Client: The target is the bacterial hemolysin expression modulating protein: MLKSPKAESNLREVYLLKFRKCSTTETLDKVFERILDKLNDEGGAINEITSLNGAYDHRRAEIYMKKIYDKIPASVWSLIPDDI

The starting nanobody, numbered sequentially along its chain, is: QVQLQESGGGLVQPGSSLRLSCAASGFTFDSYWMHWVRQAPGKGPEWVSIISSKRNVTNYATSVKGRFSISRDNPSKTLYLQMNSLRPEDSAVYYCARKARGAYDGNLLGNLDYRGQGTQVTVSS

Co-folded model of the target and the binder:
Amino acid sequence: MLKSPKAESNLREVYLLKFRKCSTTETLDKVFERILDKLNDEGGAINEITSLNGAYDHRRAEIYMKKIYDKIPASVWSLIPDDI
Amino acid sequence: QVQLQESGGGLVQPGSSLRLSCAASGFTFDSYWMHWVRQAPGKGPEWVSIISSKRNVTNYATSVKGRFSISRDNPSKTLYLQMNSLRPEDSAVYYCARKARGAYDGNLLGNLDYRGQGTQVTVSS
């Protein structure tokens, strides 16, 4: 059964809400790795894995900027260091 | 300056194995998810494989699953693709590519911001 792009968008938002409970990159990294390991162990589909990583990147940017975004502007992405 | 340089391609017979390498520099390699993409002459690019930043999660295109294995060595900043049981349809230029920060879900090719010059793999009977 084919998964729609709309379902992938909803999954990213679910993960982002989970990550918003984290206020530091140290905590975010631990939570992210735990969820990623679980997905991998369960044979998670590529769209689930990429949605998770996209939400992680979004929350990393929010923590660095100290601001909540619905959508991170392109100019903000250029400000985010590789390792926070 | 972000640099990615692929190597290890060549001309081989069907059923052969090759190991591709990708040397990365100019960025924090172990913070980025990495991909292999290939492009055959006259065709659009085709996503091949993904590996997470810490090496614990991998995934593959259906056409190569079971035959190809992606890996990375973060201390040496090197990405690998082990290709076994090669077929003529695997002939292509192979590129390593870096996943863009904040990339869109569901569009693996659109999620990539840098790639190398590529290494040619030719599988000929």

Consultant: All structures and binding outcomes here come from computation, not measurement.

Client: What does N56M/D105V do? The binder's N56 and D105 hydrogen-bond to target D37 and S51, respectively.

Consultant: This variant is expected to be a much weaker binder, so the starting design remains the template, the design being built on. No reliable complex emerges. Hydrophobic replacements cannot make those hydrogen bonds, though either substitution could be responsible.

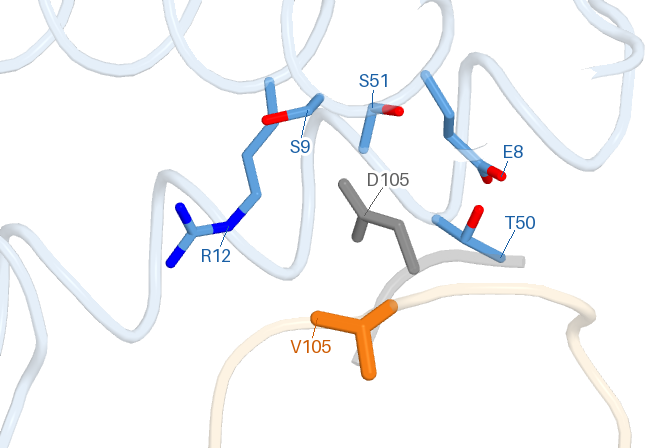
D105V near target E8, R12 and S51, with the old side chain gray, the new one orange and target residues blue. Here and below, any dashes link polar atoms that lie close in one sampled model; the discussion ignores those that don't recur across predictions.

Client: And D30R/S52N/N56D? Of these, only N56 has a steady partner, target D37.

Consultant: It is predicted to impair binding severely, and its placement is uncertain. An aspartate at 56 may repel target D37, but the other substitutions could contribute.

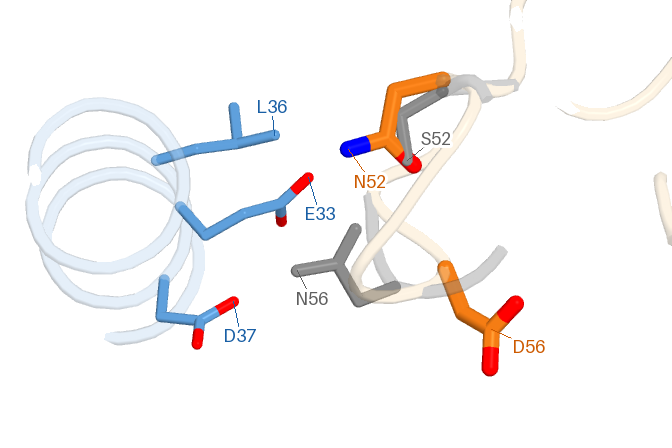
N56D and S52N laid onto the template's pose, near target E33, L36 and D37.

Client: What about S52G/N56H/G106L? S52 has no steady contact, N56 bonds to target D37, and G106 grazes target E8.

Consultant: Predicted binding is about unchanged, and the template stays. H56 only brushes target N40, L106 rests against target P5 and E8, and binder Y104 meets target R12. Either the D37 bond is dispensable or the new packing offsets its loss.

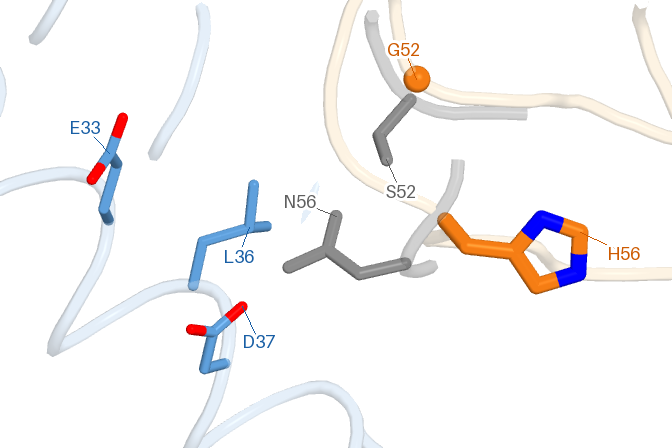
N56H and S52G beside target E33, L36 and D37.

Client: How does L108P fare? That leucine lies against target I46.

Consultant: The variant is a poorer predicted binder. Proline still touches I46, and binder N59 gains target I49, so the contacts don't explain it. Proline's constrained backbone may suit the CDR3 loop badly.

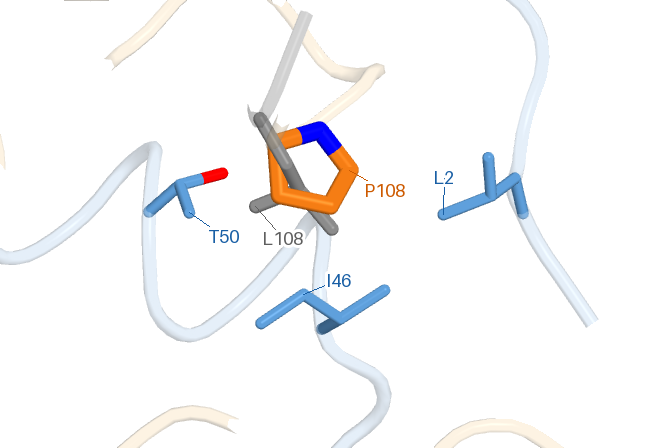
L108P with target L2, I46 and T50.

Client: Take V57I/R101V/G102I. V57 sits against target L36, N40 and I49. R101 lies on target W77 and pairs with D82, close to R60, while G102's backbone bonds to target D57.

Consultant: Together they are predicted to diminish binding sharply, with no dependable pose. Valine cannot keep the salt bridge, and isoleucine may crowd the glycine's position, although neither effect is isolated.

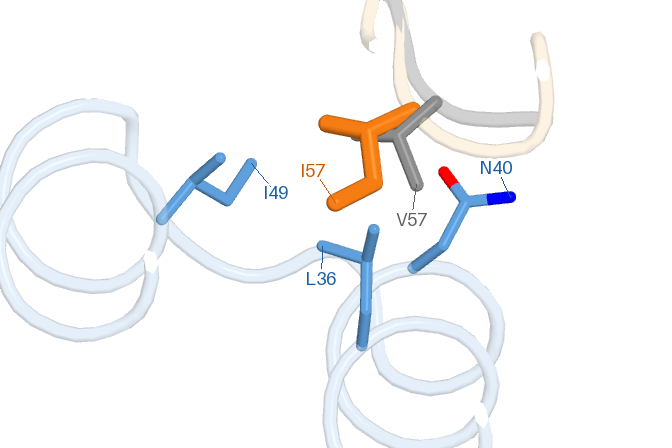
V57I laid onto the template's pose, among target L36, N40 and I49.

Client: What of A103G/L108I? A103 skims target R12, and L108 contacts target I46.

Consultant: This pair is predicted to improve binding and becomes the template. I108 keeps I46, and G103 lightly touches target R12 and G54. Elsewhere, binder N59 gains a hydrogen bond to the target's G44 backbone, and Y104 settles against R12. The loop may seat more comfortably, through either substitution or both.

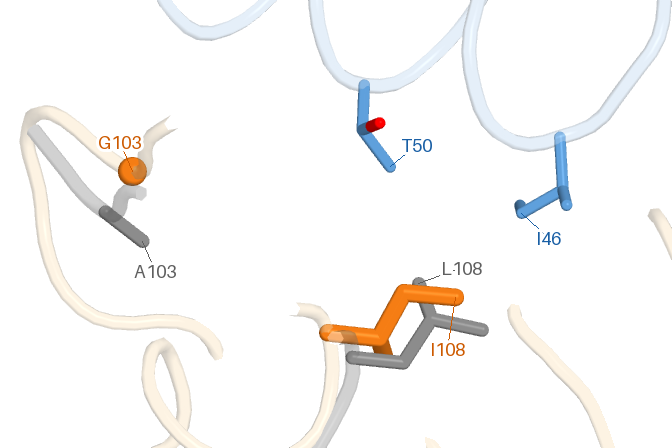
L108I and A103G, with target I46 and T50.

Client: And I50M/R101E? I50 touches target I46, and R101 still engages target W77 and D82.

Consultant: That is a far poorer predicted binder, with no trustworthy placement. Glutamate might suit the target's nearby R60, but it would also face the acidic D57 and D82. Repulsion there is plausible, with methionine's share unknown.

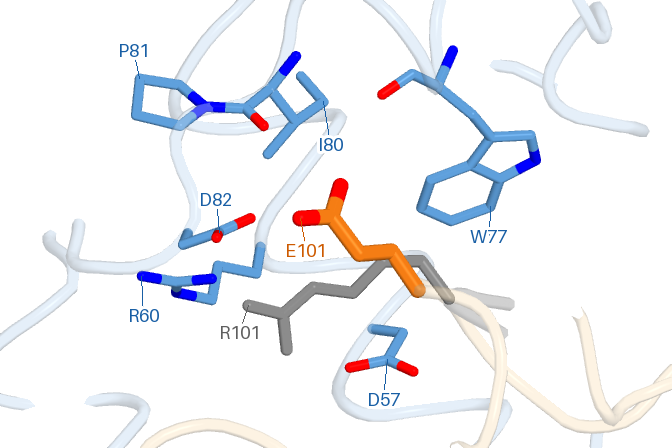
R101E laid onto the template's pose, near target D57, R60, W77 and D82.

Client: How about N56D/D105Y? In this template N56 lacks a steady partner, and D105 just reaches target E8.

Consultant: The variant is expected to be a much weaker binder. D56 makes a backbone hydrogen bond with target N40 but sits near the like-charged D37, and Y105 only grazes target R12. Binder S31 and R101 gain bonds to the target backbone at D83 and P81. Charge repulsion, or losing the aspartate at 105, may outweigh those gains.

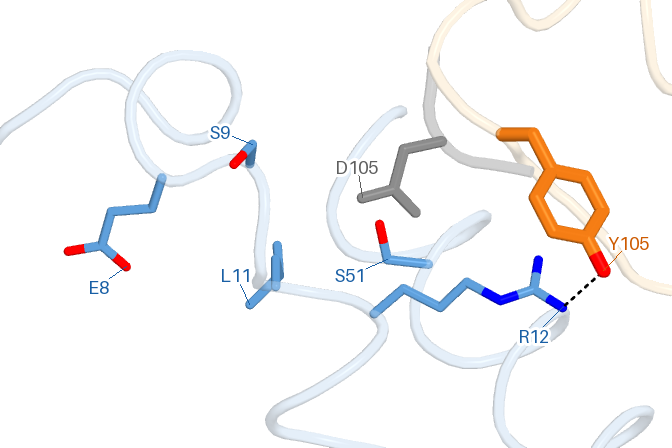
D105Y near target E8, R12 and S51.

Client: What happens with V57I/Y104F/D105W? V57 contacts target L36 and N40, Y104 lies against target R12 and K71, and D105 brushes target E8.

Consultant: They are predicted to impair binding greatly, and no clear pose results. Every variant placing a hydrophobic or aromatic residue at 105 has fared badly, suggesting a preference for something small and polar, though none changes it alone.

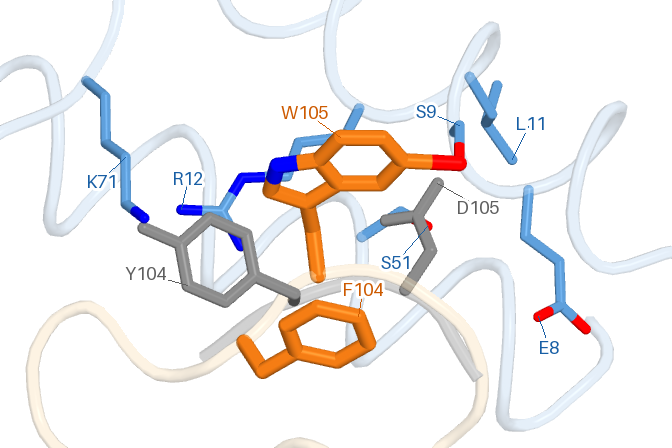
Y104F and D105W with target E8, R12, S51 and K71.

Client: Consider S31L/V57A/G102Y. S31 skims target D82 and D83, V57 meets target L36 and N40, and G102 bonds to target D57.

Consultant: The result is a much poorer predicted binder. L31 lies against both aspartates, and A57 keeps its neighbours. Y102 reaches target W77 but loses the D57 bond, while binder R101 leaves W77 and T28 loses its packing against D82. The tyrosine may displace the arginine, and leucine is an unlikely match for acidic surroundings.

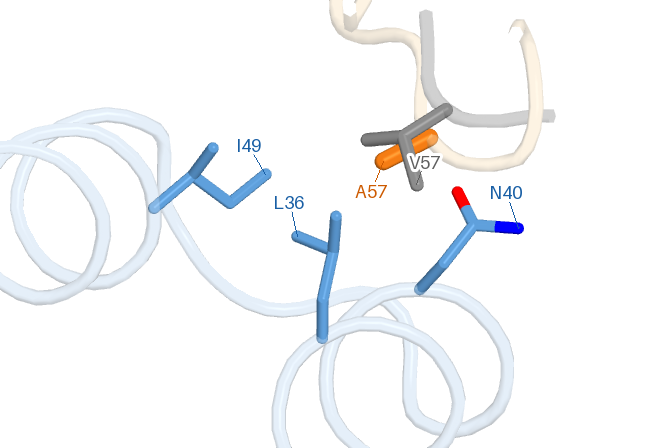
V57A among target L36, N40 and I49.

Client: And N59H/R101S/G103Y? N59 bonds to target G44 and touches I46, R101 engages target W77 and D82, and G103 grazes target R12 and G54.

Consultant: This combination is predicted to diminish binding heavily, leaving no reliable contacts to inspect. Serine lacks arginine's reach and charge, and the two new rings may not fit.

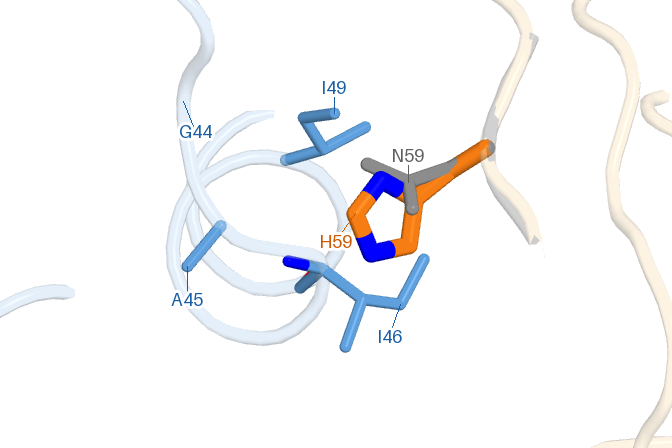
N59H laid onto the template's pose, beside target G44, I46 and I49.

Client: What about N59L/G102Q? The old residues hydrogen-bond to target G44 and D57, respectively.

Consultant: It is expected to be a weaker binder. L59 rests against target I46 and I49, and Q102 against target W77, but both hydrogen bonds disappear. The added packing apparently fails to replace them.

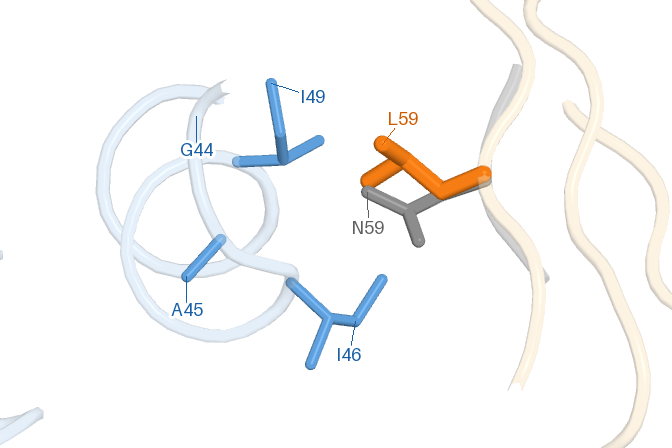
N59L beside target G44, I46 and I49.

Client: How does I50W/Y104A do? I50 contacts target I46, and Y104 target R12 and K71.

Consultant: The pair is predicted to impair binding severely, with no settled pose. Tryptophan may be too bulky beside I46, while alanine would give up most of the tyrosine's contact surface.

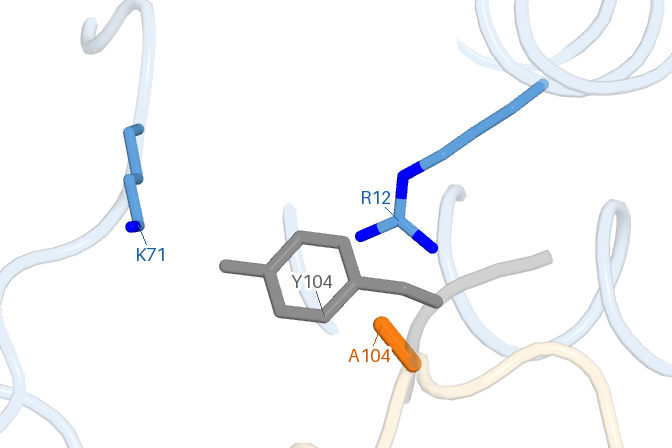
Y104A with target R12 and K71.

Client: And W33F/G103A/Y104D? W33 lies against target L36, I49 and N53. G103 skims target R12 and G54, and Y104 meets target R12 and K71.

Consultant: This variant is a better predicted binder and becomes the template. F33 keeps I49 and N53 and trades L36 for target F32. D104 forms a salt bridge with R12 and touches G54, while the restored A103 has no steady contact. Binder S31 and R101 also bond to the target backbone at D82 and P81, and R101 is no longer close to target R60. The new charge pair and the smaller ring are both plausible causes, but cannot be separated.

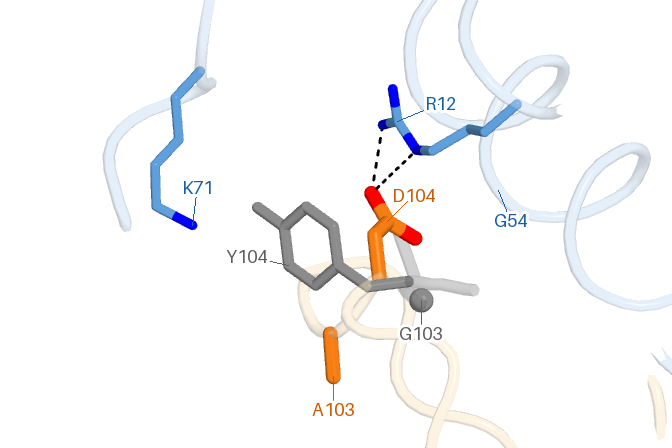
Y104D and G103A with target R12, G54 and K71.

Client: What does S31T/F33M do? S31 bonds to the target's D82 backbone, and F33 contacts target F32, I49 and N53.

Consultant: It is predicted to diminish binding greatly. T31 loses the bond and only brushes D82 and D83, while M33 keeps I49 and N53 but loses F32. Binder K99 and R101 gain salt bridges to target D57, though R101 loses P81 and again approaches R60. A flexible methionine may fill the site less well than a ring, although threonine could share the blame.

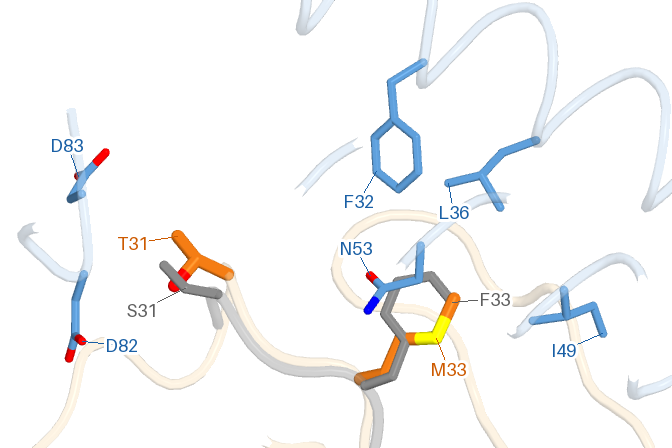
F33M and S31T with target F32, I49, N53, D82 and D83.

Client: And F33N alone, at that same patch of target F32, I49 and N53?

Consultant: That is expected to be a far weaker binder, and it cannot be placed reliably. Here the cause is isolated to position 33. A small polar amide probably cannot cover this largely hydrophobic patch as phenylalanine or tryptophan does.

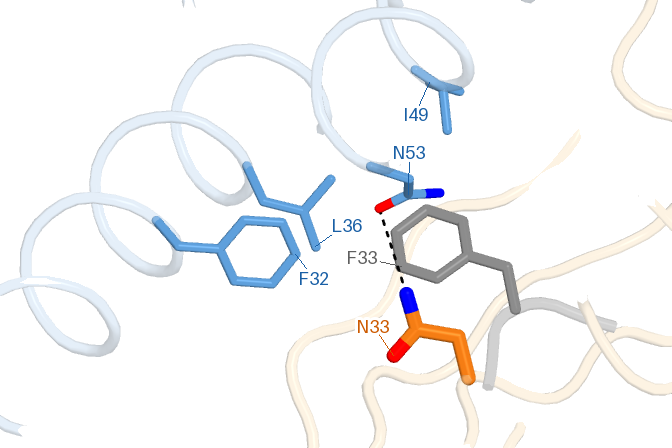
F33N among target F32, L36, I49 and N53.

Client: What about S52A? The serine now lightly touches target L36.

Consultant: It is predicted to boost binding greatly and becomes the template. A52 still only grazes L36, so its own contacts don't explain the gain. Elsewhere, binder K54 meets target E33, and R101 pairs with target D57, nearing R60 and losing its P81 bond. Binder I50 and I108 both leave target I46. Removing a hydroxyl beside a leucine may let CDR2 settle differently against the helix.

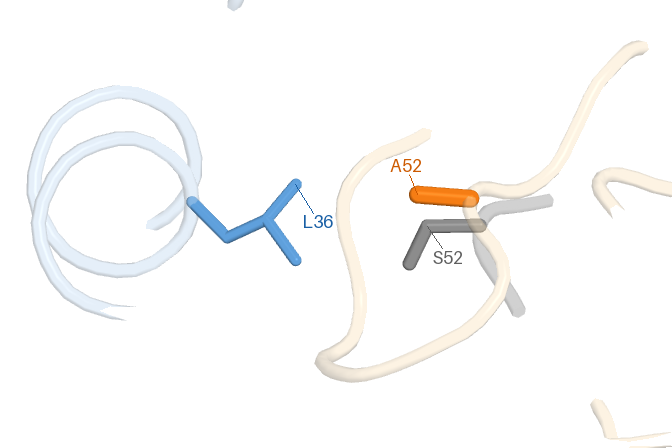
S52A beside target L36.

Client: Which design comes out best overall?

Consultant: The one carrying W33F/S52A/Y104D/L108I, expected to be a much stronger binder than the start: QVQLQESGGGLVQPGSSLRLSCAASGFTFDSYFMHWVRQAPGKGPEWVSIIASKRNVTNYATSVKGRFSISRDNPSKTLYLQMNSLRPEDSAVYYCARKARGADDGNILGNLDYRGQGTQVTVSS

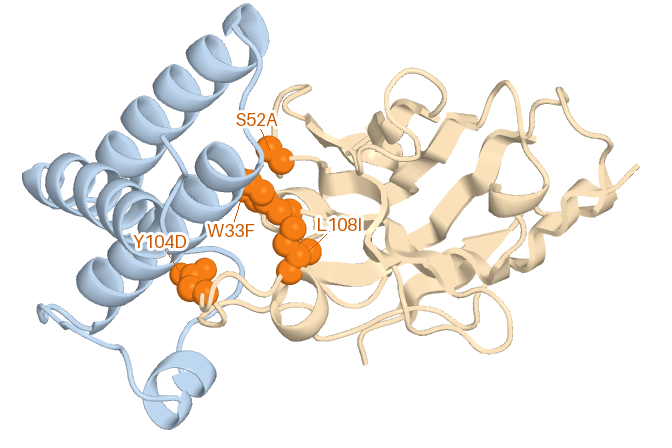
The whole final complex, with the target pale blue, the binder pale orange and side chains that differ from the start as orange spheres.

Client: So what does this target want from a binder?

Consultant: The predictions favor a hydrophobic centre with complementary charges around it. At the centre, an aromatic residue at binder position 33 covers target F32, I49 and N53. Binder V57 meets target L36, L39, N40 and I49, while I50 touches I49 and framework W47 touches I46. Alanine is clearly preferred to serine at 52, and leucine or isoleucine to proline at 108.

Around that centre, binder R55 pairs with target E33 and D37, with K54 alongside. R101 pairs with target D57 and lies on W77, and D104 pairs with target R12. Binder T28 and Y32 hydrogen-bond to target D82, and N59 to the target's G44 backbone. T28, Y32, W47, K54 and R55 are never varied, so their roles rest on the modelled structure alone.

The firmest things to avoid are asparagine at 33 and proline at 108. Less certainly, because the substitutions come in combinations, the predictions favor keeping arginine at 101, glycine at 102, asparagine at 59 and valine at 57, and avoiding an acid at 56, longer or bulkier residues at 50 and hydrophobic ones at 105.